# Fitting a minibinder to a GNAT acetyltransferase

A phenylalanine ring projects from a helix at this site, between a glycine-containing loop and a pair of strands. It belongs to the target, a GNAT family acetyltransferase from Lactobacillaceae, and the starting minibinder reaches it with the long loop joining its two helices. All structures and binding effects here are computed predictions, with no experimental measurement behind them.

Target sequence: MEIKETTDITSPIFDDAFQIRMAVFVQEQHVPEDLERDHHERGAHHFVGYVDGKPVATVRVREHLEEWRIQRVATLKDNRKHGYAGQIIEAIVAQARQQDSIKKVVLDGQITAIEFYEHLGFQAVGSIFTEAGILHRHMQLTIR

Starting binder: METPRERKRREFFAILREQQEKFKYKPNPDYEPKELSEEEFEEAAEEAFKDFEKQGGDFRKLF

Folding the sequences together gives this model.
């Protein structure tokens, strides 16, 4: 799988990222489009994984202070269970290790996905909490 | 017989069950989601309720 990244929302890479998010979150999961598209697109790094030239998975990363926050993890329905999202997350962690200023990679994971992130090296921290009525835990991977 | 805290807890759990049913069969990116037993769900929901109380117990903030 080839991984491409952009911070430019006019890039075809962003178009691919956003189309995956529309298919997964809006069309399959019925998230309202105006909640899925927020105001953080321009300030984020958008990653897309490609197989045979076709976009199959995406992750959004926002940098804040000394942390990279992983968001919007999605894989197209027919491409799931191939480890594609995990490969993108591993590449993001590798890039974070190269940034002297970055101390942690973080995310909020649904409790049904905690084991997936643990296998990628993340650790759950704090108690279980709710977001949009869904059970979550804060998860982090310490860089430095 | 039901205290204000017990009513709030019952309402909190009802919201969680409704939301979990809405998203229980939603696709997940690259993993088989862990299916929780009823006991596991109740334990997780209890921990989340204690966190909800610690944050001020405001149902408007669940959405």

Replacements are always in the binder. It ends at residue 63, so higher numbers belong to the target, and lower-numbered target residues are identified as such. The starting design is the initial lead.

## Variant 1: Q19N + P29V + K61R

The binder's Gln19 rests against the target's Gly133, Pro29 grazes Arg80 and Lys81, and Lys61 has no steady partner. The variant ranks better and becomes the current lead. Asn19 hydrogen-bonds to the Gly133 backbone, Val29 meets the Phe116 ring, and Arg61 stays unengaged. The shorter amide and the new hydrophobic contact could each contribute.

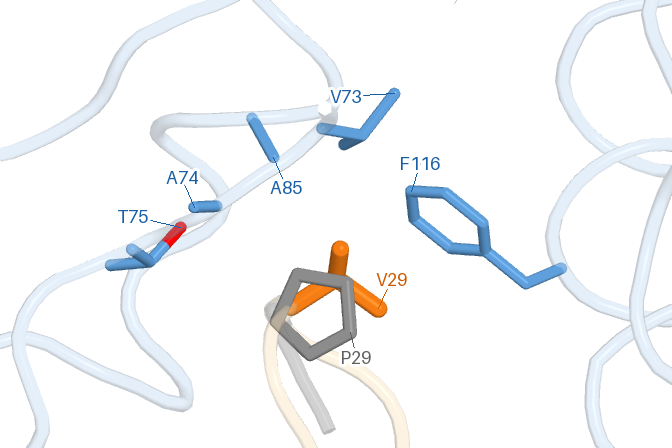
P29V near Val73, Thr75 and Phe116, with the old side chain gray, the new one orange and target residues blue. Throughout, dashed lines are the polar contacts of just the one model drawn; the text follows the consensus of the predictions, so the two can differ.

## Variant 2: A48Q + L62V

Ala48, in the second helix, lies against Ile128 and Phe129, while Leu62 touches Thr130 and bonds backbone to backbone with Gly133. The pair underperforms in silico. Gln48 adds hydrogen bonds to the target backbone and Val62 keeps leucine's contacts, but Phe12 leaves Thr130 and Phe41 leaves Leu135. The longer glutamine may displace neighboring packing.

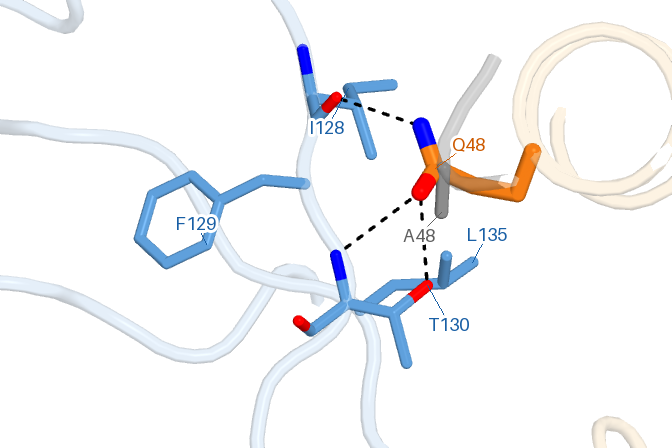
A48Q beside Ile128, Phe129 and Thr130.

## Variant 3: F41Y + A48R

Phe41 covers Leu135, and Ala48 sits on the nearby strand. These replacements are predicted to be very harmful. No reliable binding arrangement emerges, so the cause is conjectural: arginine may crowd the strand, or the tyrosine hydroxyl may suit a nonpolar contact poorly.

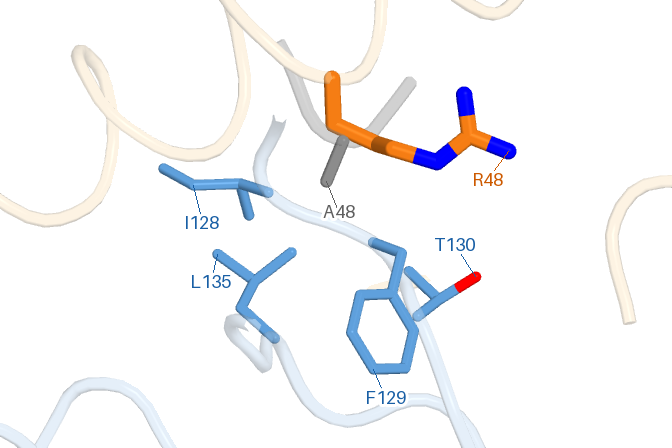
A48R with Ile128, Phe129 and Leu135.

## Variant 4: N28S + E47A

Asn28 hydrogen-bonds to the backbones of Val73 and Thr75. Glu47 lies along Ser127 and Ile128, bonding to the latter's backbone. Predicted binding is weaker. Ser28 only brushes the target, and Ala47 keeps just its Ile128 packing, so lost hydrogen bonds at either position could be responsible.

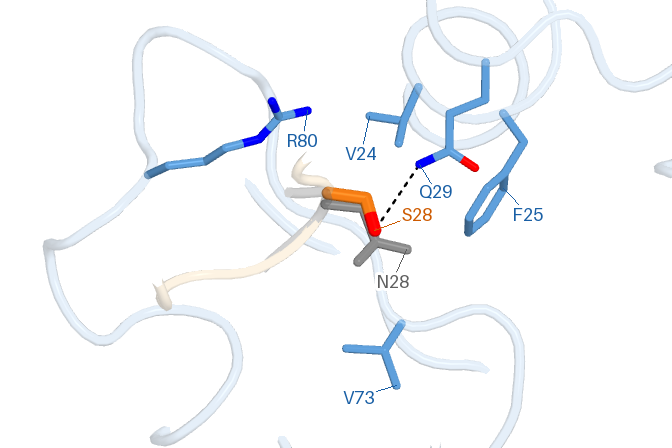
N28S near the target's Gln29, Val73 and Arg80.

## Variant 5: F12W + L36I + F63Y

Phe12 contacts Thr130, Leu36 contacts Ile111, and the terminal Phe63 has no consistent partner. Conservative as the replacements look, the variant ranks far worse. Its placement is uncertain, leaving no contacts to interpret, though a larger ring or a β-branched side chain could upset a close fit.

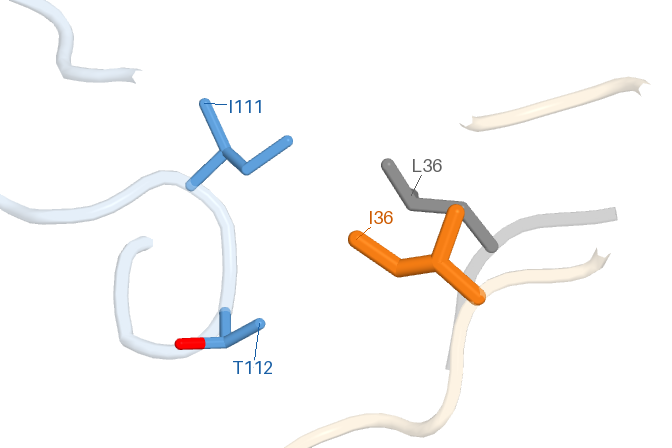
L36I next to Ile111 and Thr112.

## Variant 6: V29G + K34S + A44V

Val29 touches Phe116, and Ala44 skims Ile111, Ile128 and Leu135. Lys34 pairs its backbone with Thr112 and forms a salt bridge with Glu115. The combination is predicted to be severely damaging, and the complex cannot be modelled with confidence. Removing a hydrophobic contact and a charge pair may leave the loop poorly held.

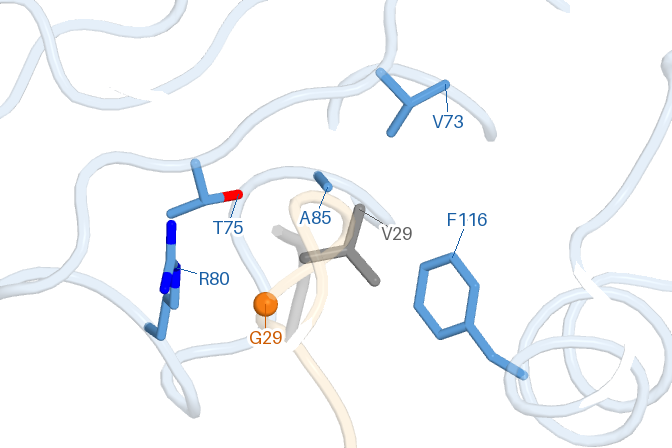
V29G with Thr75, Ala85 and Phe116.

## Variant 7: F12Y + L36Q + D51N

Here Phe12 on Thr130 and Leu36 on Ile111 change together with Asp51, which leans on Phe129. The variant underperforms badly in silico, without a dependable binding mode. Glutamine is plausibly a poor partner for isoleucine, but positions 12 and 36 have again changed together and cannot be separated.

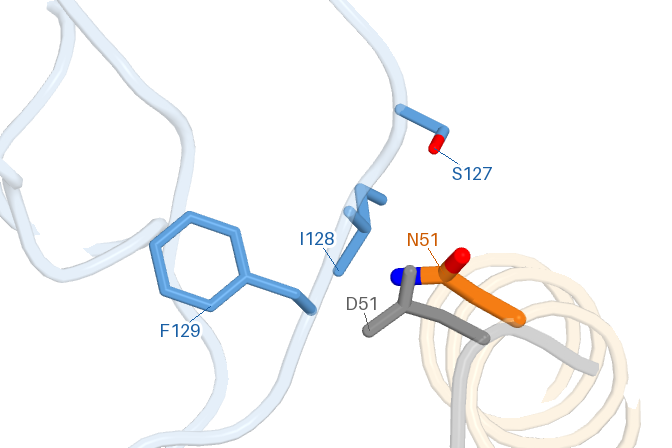
D51N beside Ser127, Ile128 and Phe129.

## Variant 8: F23A + D30E + E47Y

Phe23 lies on Ile134, Asp30 hydrogen-bonds to the backbone of Gly83, Tyr84 and Ala85, and Glu47 holds the Ile128 backbone. Predicted binding is much weaker, and the binder's position is unresolved. Aspartate suits the backbone amides at a helix start, and glutamate may overreach them, although the other replacements also remove interacting groups.

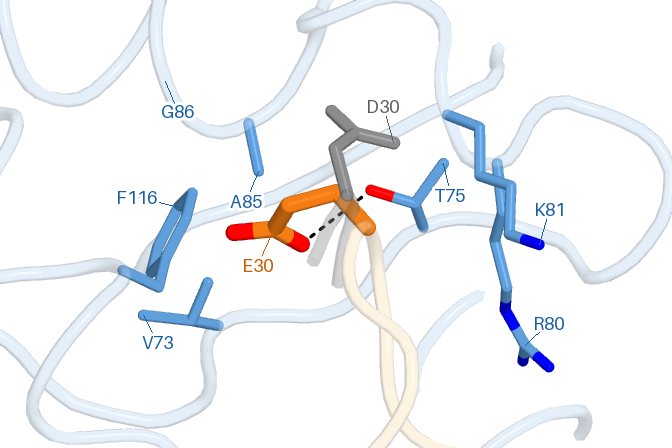
D30E near Lys81, Ala85 and Gly86.

## Variant 9: N19S + L62Y

Asn19 and Leu62 both hydrogen-bond to the Gly133 backbone, and Leu62 also touches Thr130. The variant ranks worse. Ser19 preserves its bond, whereas Tyr62 bonds to the Thr130 backbone instead and Phe12 loses that threonine. The bulky ring may rearrange this corner unfavorably.

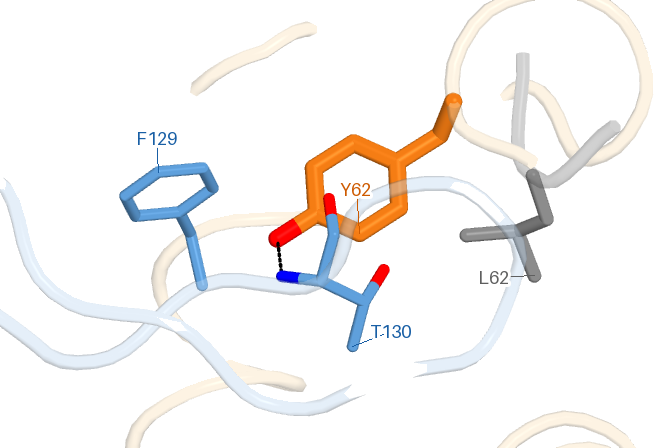
L62Y near Phe129 and Thr130, with the previous binder superposed on the new pose.

## Variant 10: P27L + D30F + K34H

Pro27 makes a backbone hydrogen bond to Arg80, Asp30 engages the Gly83–Ala85 backbone, and Lys34 pairs with Glu115. Replacing them is predicted to be highly damaging, and no trustworthy complex results. Phenylalanine cannot reproduce aspartate's hydrogen bonds, and the shorter, mostly neutral histidine is probably a poor salt-bridge partner.

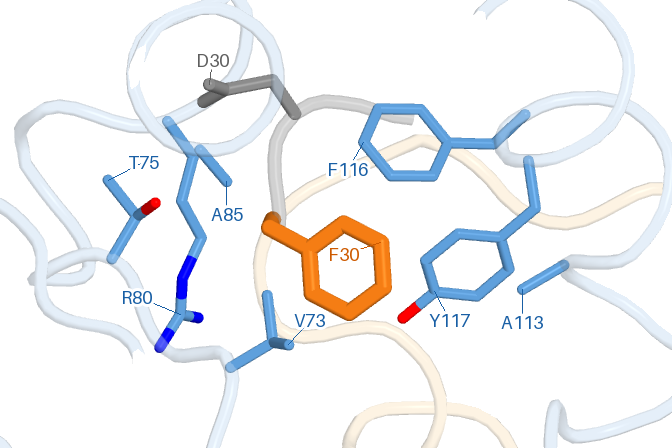
D30F among Thr75, Ala85 and Phe116.

## Variant 11: F23W + F63M

Phe23 rests on Ile134, while Phe63 has no lasting target contact. The pair is predicted to be tolerated, ranking about level with the current lead, which is retained. Trp23 extends to Leu135 and Met63 remains free. There seems to be room for a larger ring at 23, with no evident reward.

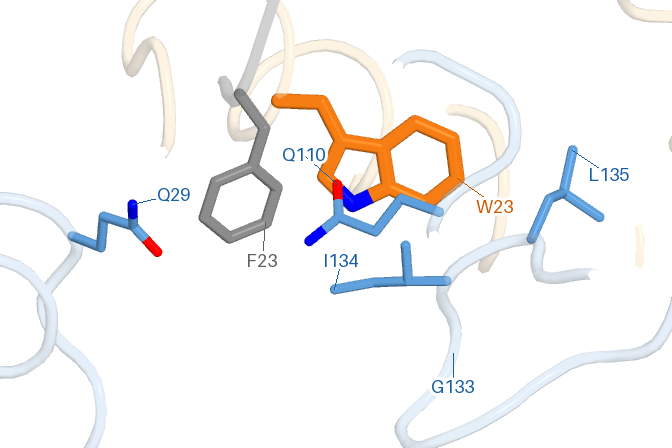
F23W beside Ile134 and Leu135.

## Variant 12: L16F + E47D + A48L

Leu16 touches Leu135, and Glu47 and Ala48 line the Ser127–Phe129 strand. This variant ranks much worse, with no convincing placement on the target. Aspartate may fall short of the backbone that glutamate reaches, and the larger side chains at 16 and 48 may not fit.

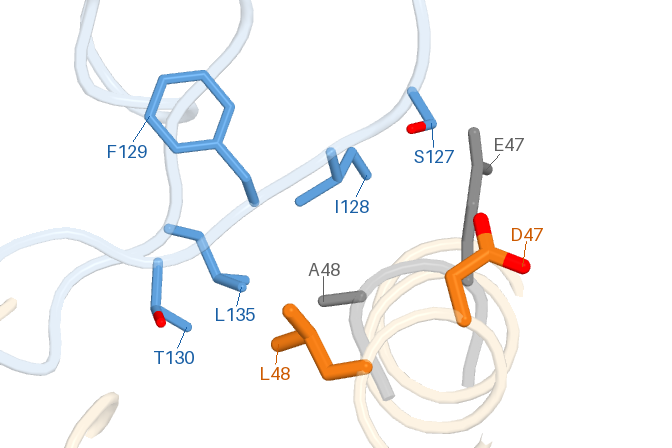
A48L and E47D along Ser127, Ile128 and Phe129.

## Variant 13: L16H + Y31F

Leu16 meets Leu135, and Tyr31 lies against Phe116. The variant outperforms the current lead in silico and takes its place. His16 hydrogen-bonds to Thr130 while contacting Gly133, Ile134 and Leu135. Phe31 keeps Phe116 and adds Ala113, and Phe52 now reaches Thr130. A compact polar ring seems suited to this mixed surface, though losing the tyrosine hydroxyl may also help.

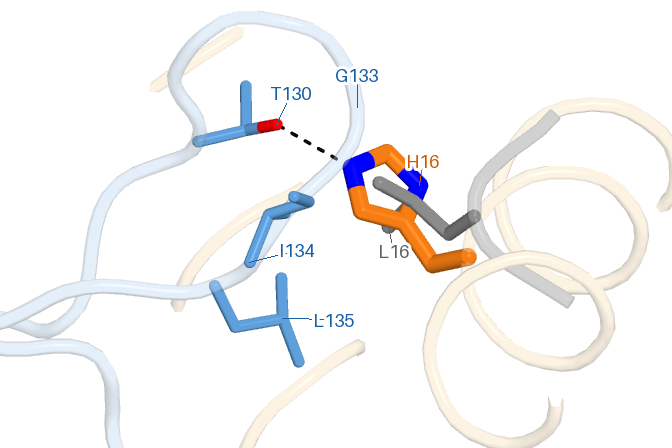
L16H with Thr130, Gly133, Ile134 and Leu135.

## Variant 14: E32F + A48V + L62I

Glu32 forms a salt bridge with Lys81, Ala48 faces Ile128 and Phe129, and Leu62 contacts Thr130 and Gly133. The set is predicted to be strongly harmful, and the modelled arrangement is unreliable. The lost charge pair is one candidate cause, and added bulk at 48 another.

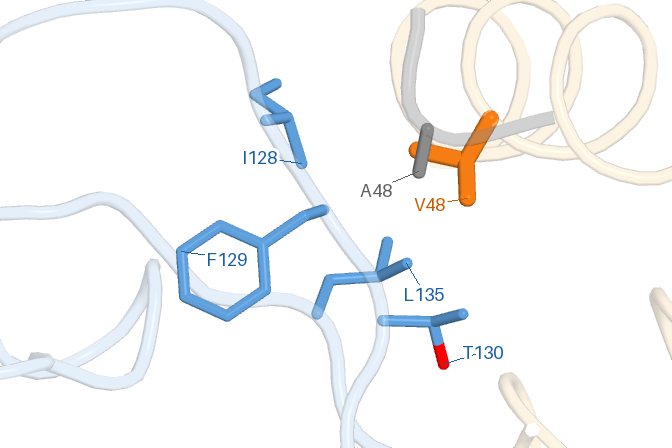
A48V against Ile128 and Phe129.

## Variant 15: Q20L + P27E + F52W

Gln20 grazes Thr112, and Phe52 touches Thr130. Pro27 contacts the target's Val24, Gln29 and Arg80. Predicted binding is stronger, making this the current lead. Leu20 and Trp52 keep the same partners, while Glu27 only skirts Val73, Asp108, Gln110 and Tyr117.

The new contacts lie nearby. The backbones of the binder's Phe23 and Tyr25 bond to the target's Gln110 and Gln29, respectively, and the binder's Lys26 meets the target's Phe25. Removing proline may let the loop settle differently, but no variant isolates that effect.

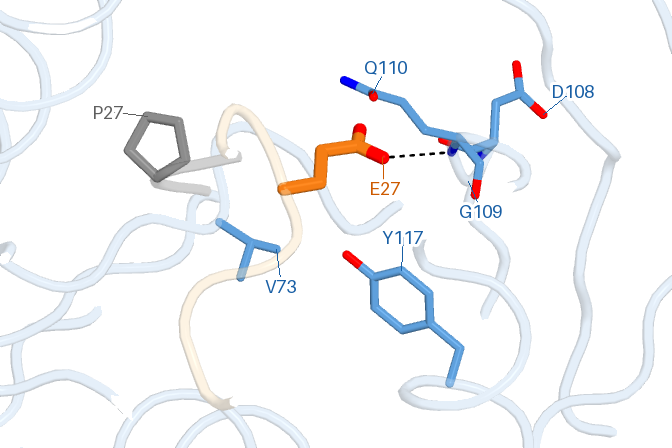
P27E near Asp108, Gln110 and Tyr117, with the previous binder superposed on the new pose.

## Variant 16: A45K + E47V

Ala45 is marginally in touch with Leu135, and Glu47 still bonds to the Ile128 backbone. The variant ranks far worse. Lys45 gains nothing, Val47 keeps only Ile128 packing, and the loop contacts just acquired disappear. As with alanine, the missing carboxylate at 47 may matter.

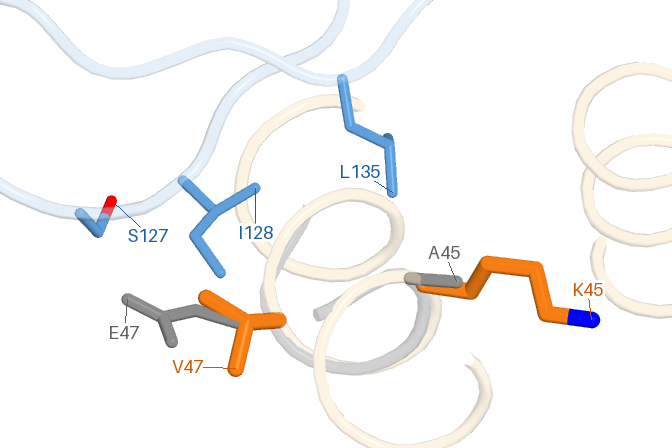
E47V and A45K near Ser127, Ile128 and Leu135.

## Variant 17: K22L + K24H + D30L

The binder's Lys22 brushes the target's Gln29, and its Lys24 brushes Gln110 and Thr112. Asp30 hydrogen-bonds to the backbones of Lys81, Ala85 and Gly86. Predicted binding is far weaker. His24 reaches Thr112, but Leu22 and Leu30 have no stable partners. Losing the aspartate anchor is the likeliest explanation.

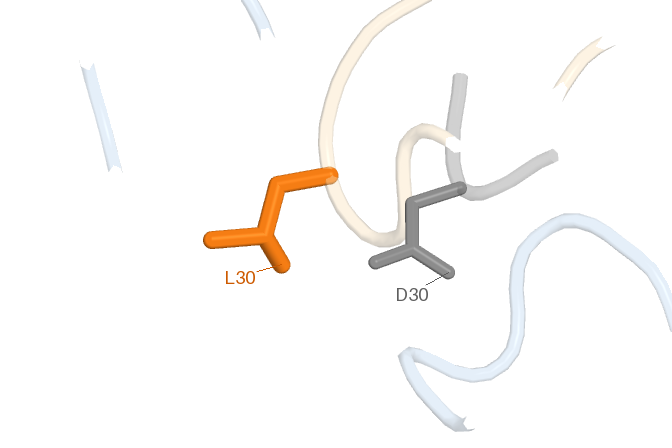
D30L, with the previous binder superposed on the new pose.

## Variant 18: H16S + K26L + W52N

His16 and Trp52 both engage Thr130, while Lys26 touches the target's Phe25 and bonds through its backbone to the target's Gln29. The variant underperforms by a wide margin in silico. Ser16 retains only Leu135, Asn52 scarcely reaches Thr130, and Leu26 keeps packing but loses the bond. Asp30 also releases Lys81 and Ala85. The smaller side chains probably leave Thr130 poorly covered.

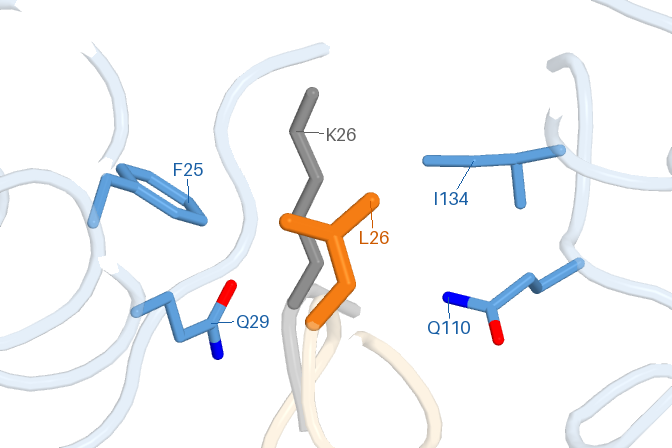
K26L beside the target's Phe25, Gln29 and Gln110.

## Variant 19: I15L + A45L + L62Q

Ile15 and Ala45 lightly touch Gly133 and Leu135, respectively, and Leu62 lies against Thr130 and Gly133. The replacements are predicted to be very damaging. Leu15 makes no steady contact, Leu45 meets Leu135 as Phe41 leaves it, and Gln62 loses the Gly133 backbone bond. A polar side chain may seat the binder's tail less well.

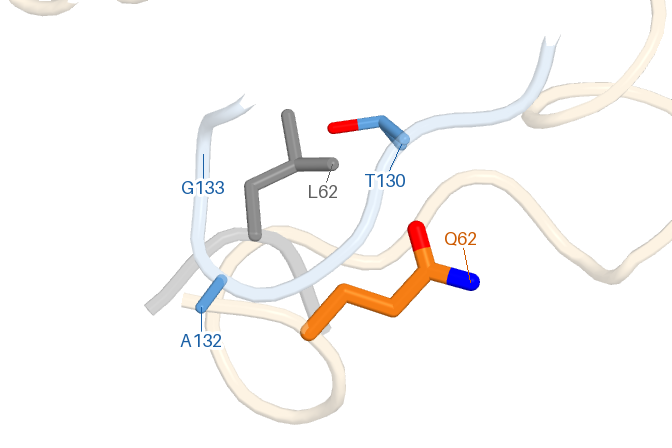
L62Q near Thr130, Ala132 and Gly133.

## What the target favors

The best design is variant 15, which also carries the replacements of variants 1 and 13. It ranks far better than the start, and its interface is predicted with confidence.

Final binder: METPRERKRREFFAIHRENLEKFKYKENVDFEPKELSEEEFEEAAEEAFKDWEKQGGDFRRLF

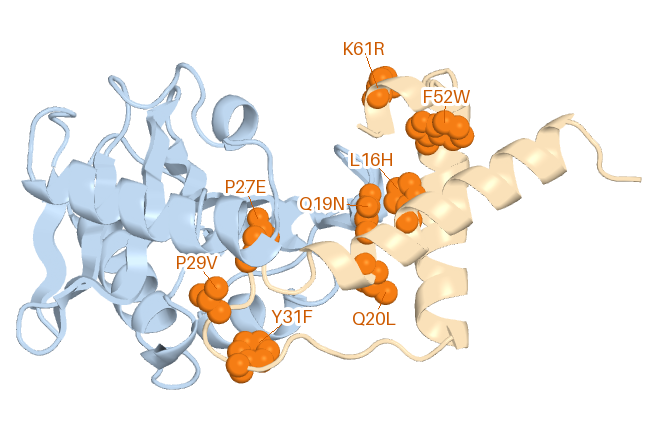
The final complex, with the target pale blue, the binder pale orange and side chains that differ from the start as orange spheres.

Because replacements came in groups, these preferences are inferences. In the binder's loop, the predictions favor aspartate at 30 for the Ala85–Gly86 backbone, phenylalanine at 31 against Phe116, and leucine at 36 against Ile111. They also favor keeping Glu32 and Lys34 opposite the target's Lys81 and Glu115.

Around the target's Thr130–Leu135 turn, the preferred mix is histidine at 16 and asparagine at 19 for hydrogen bonds, aromatic rings at 12, 23, 41 and 52, and leucine at 62. Along Ser127–Phe129, it is glutamate at 47 beside a small alanine at 48.

The predictions argue against enlarging Ala48, replacing Asp30, Glu47 or Leu62, and stripping the rings from around Thr130. Even chemically similar substitutes appear in poorly ranked variants, which suggests that this surface is sensitive to side-chain length and shape.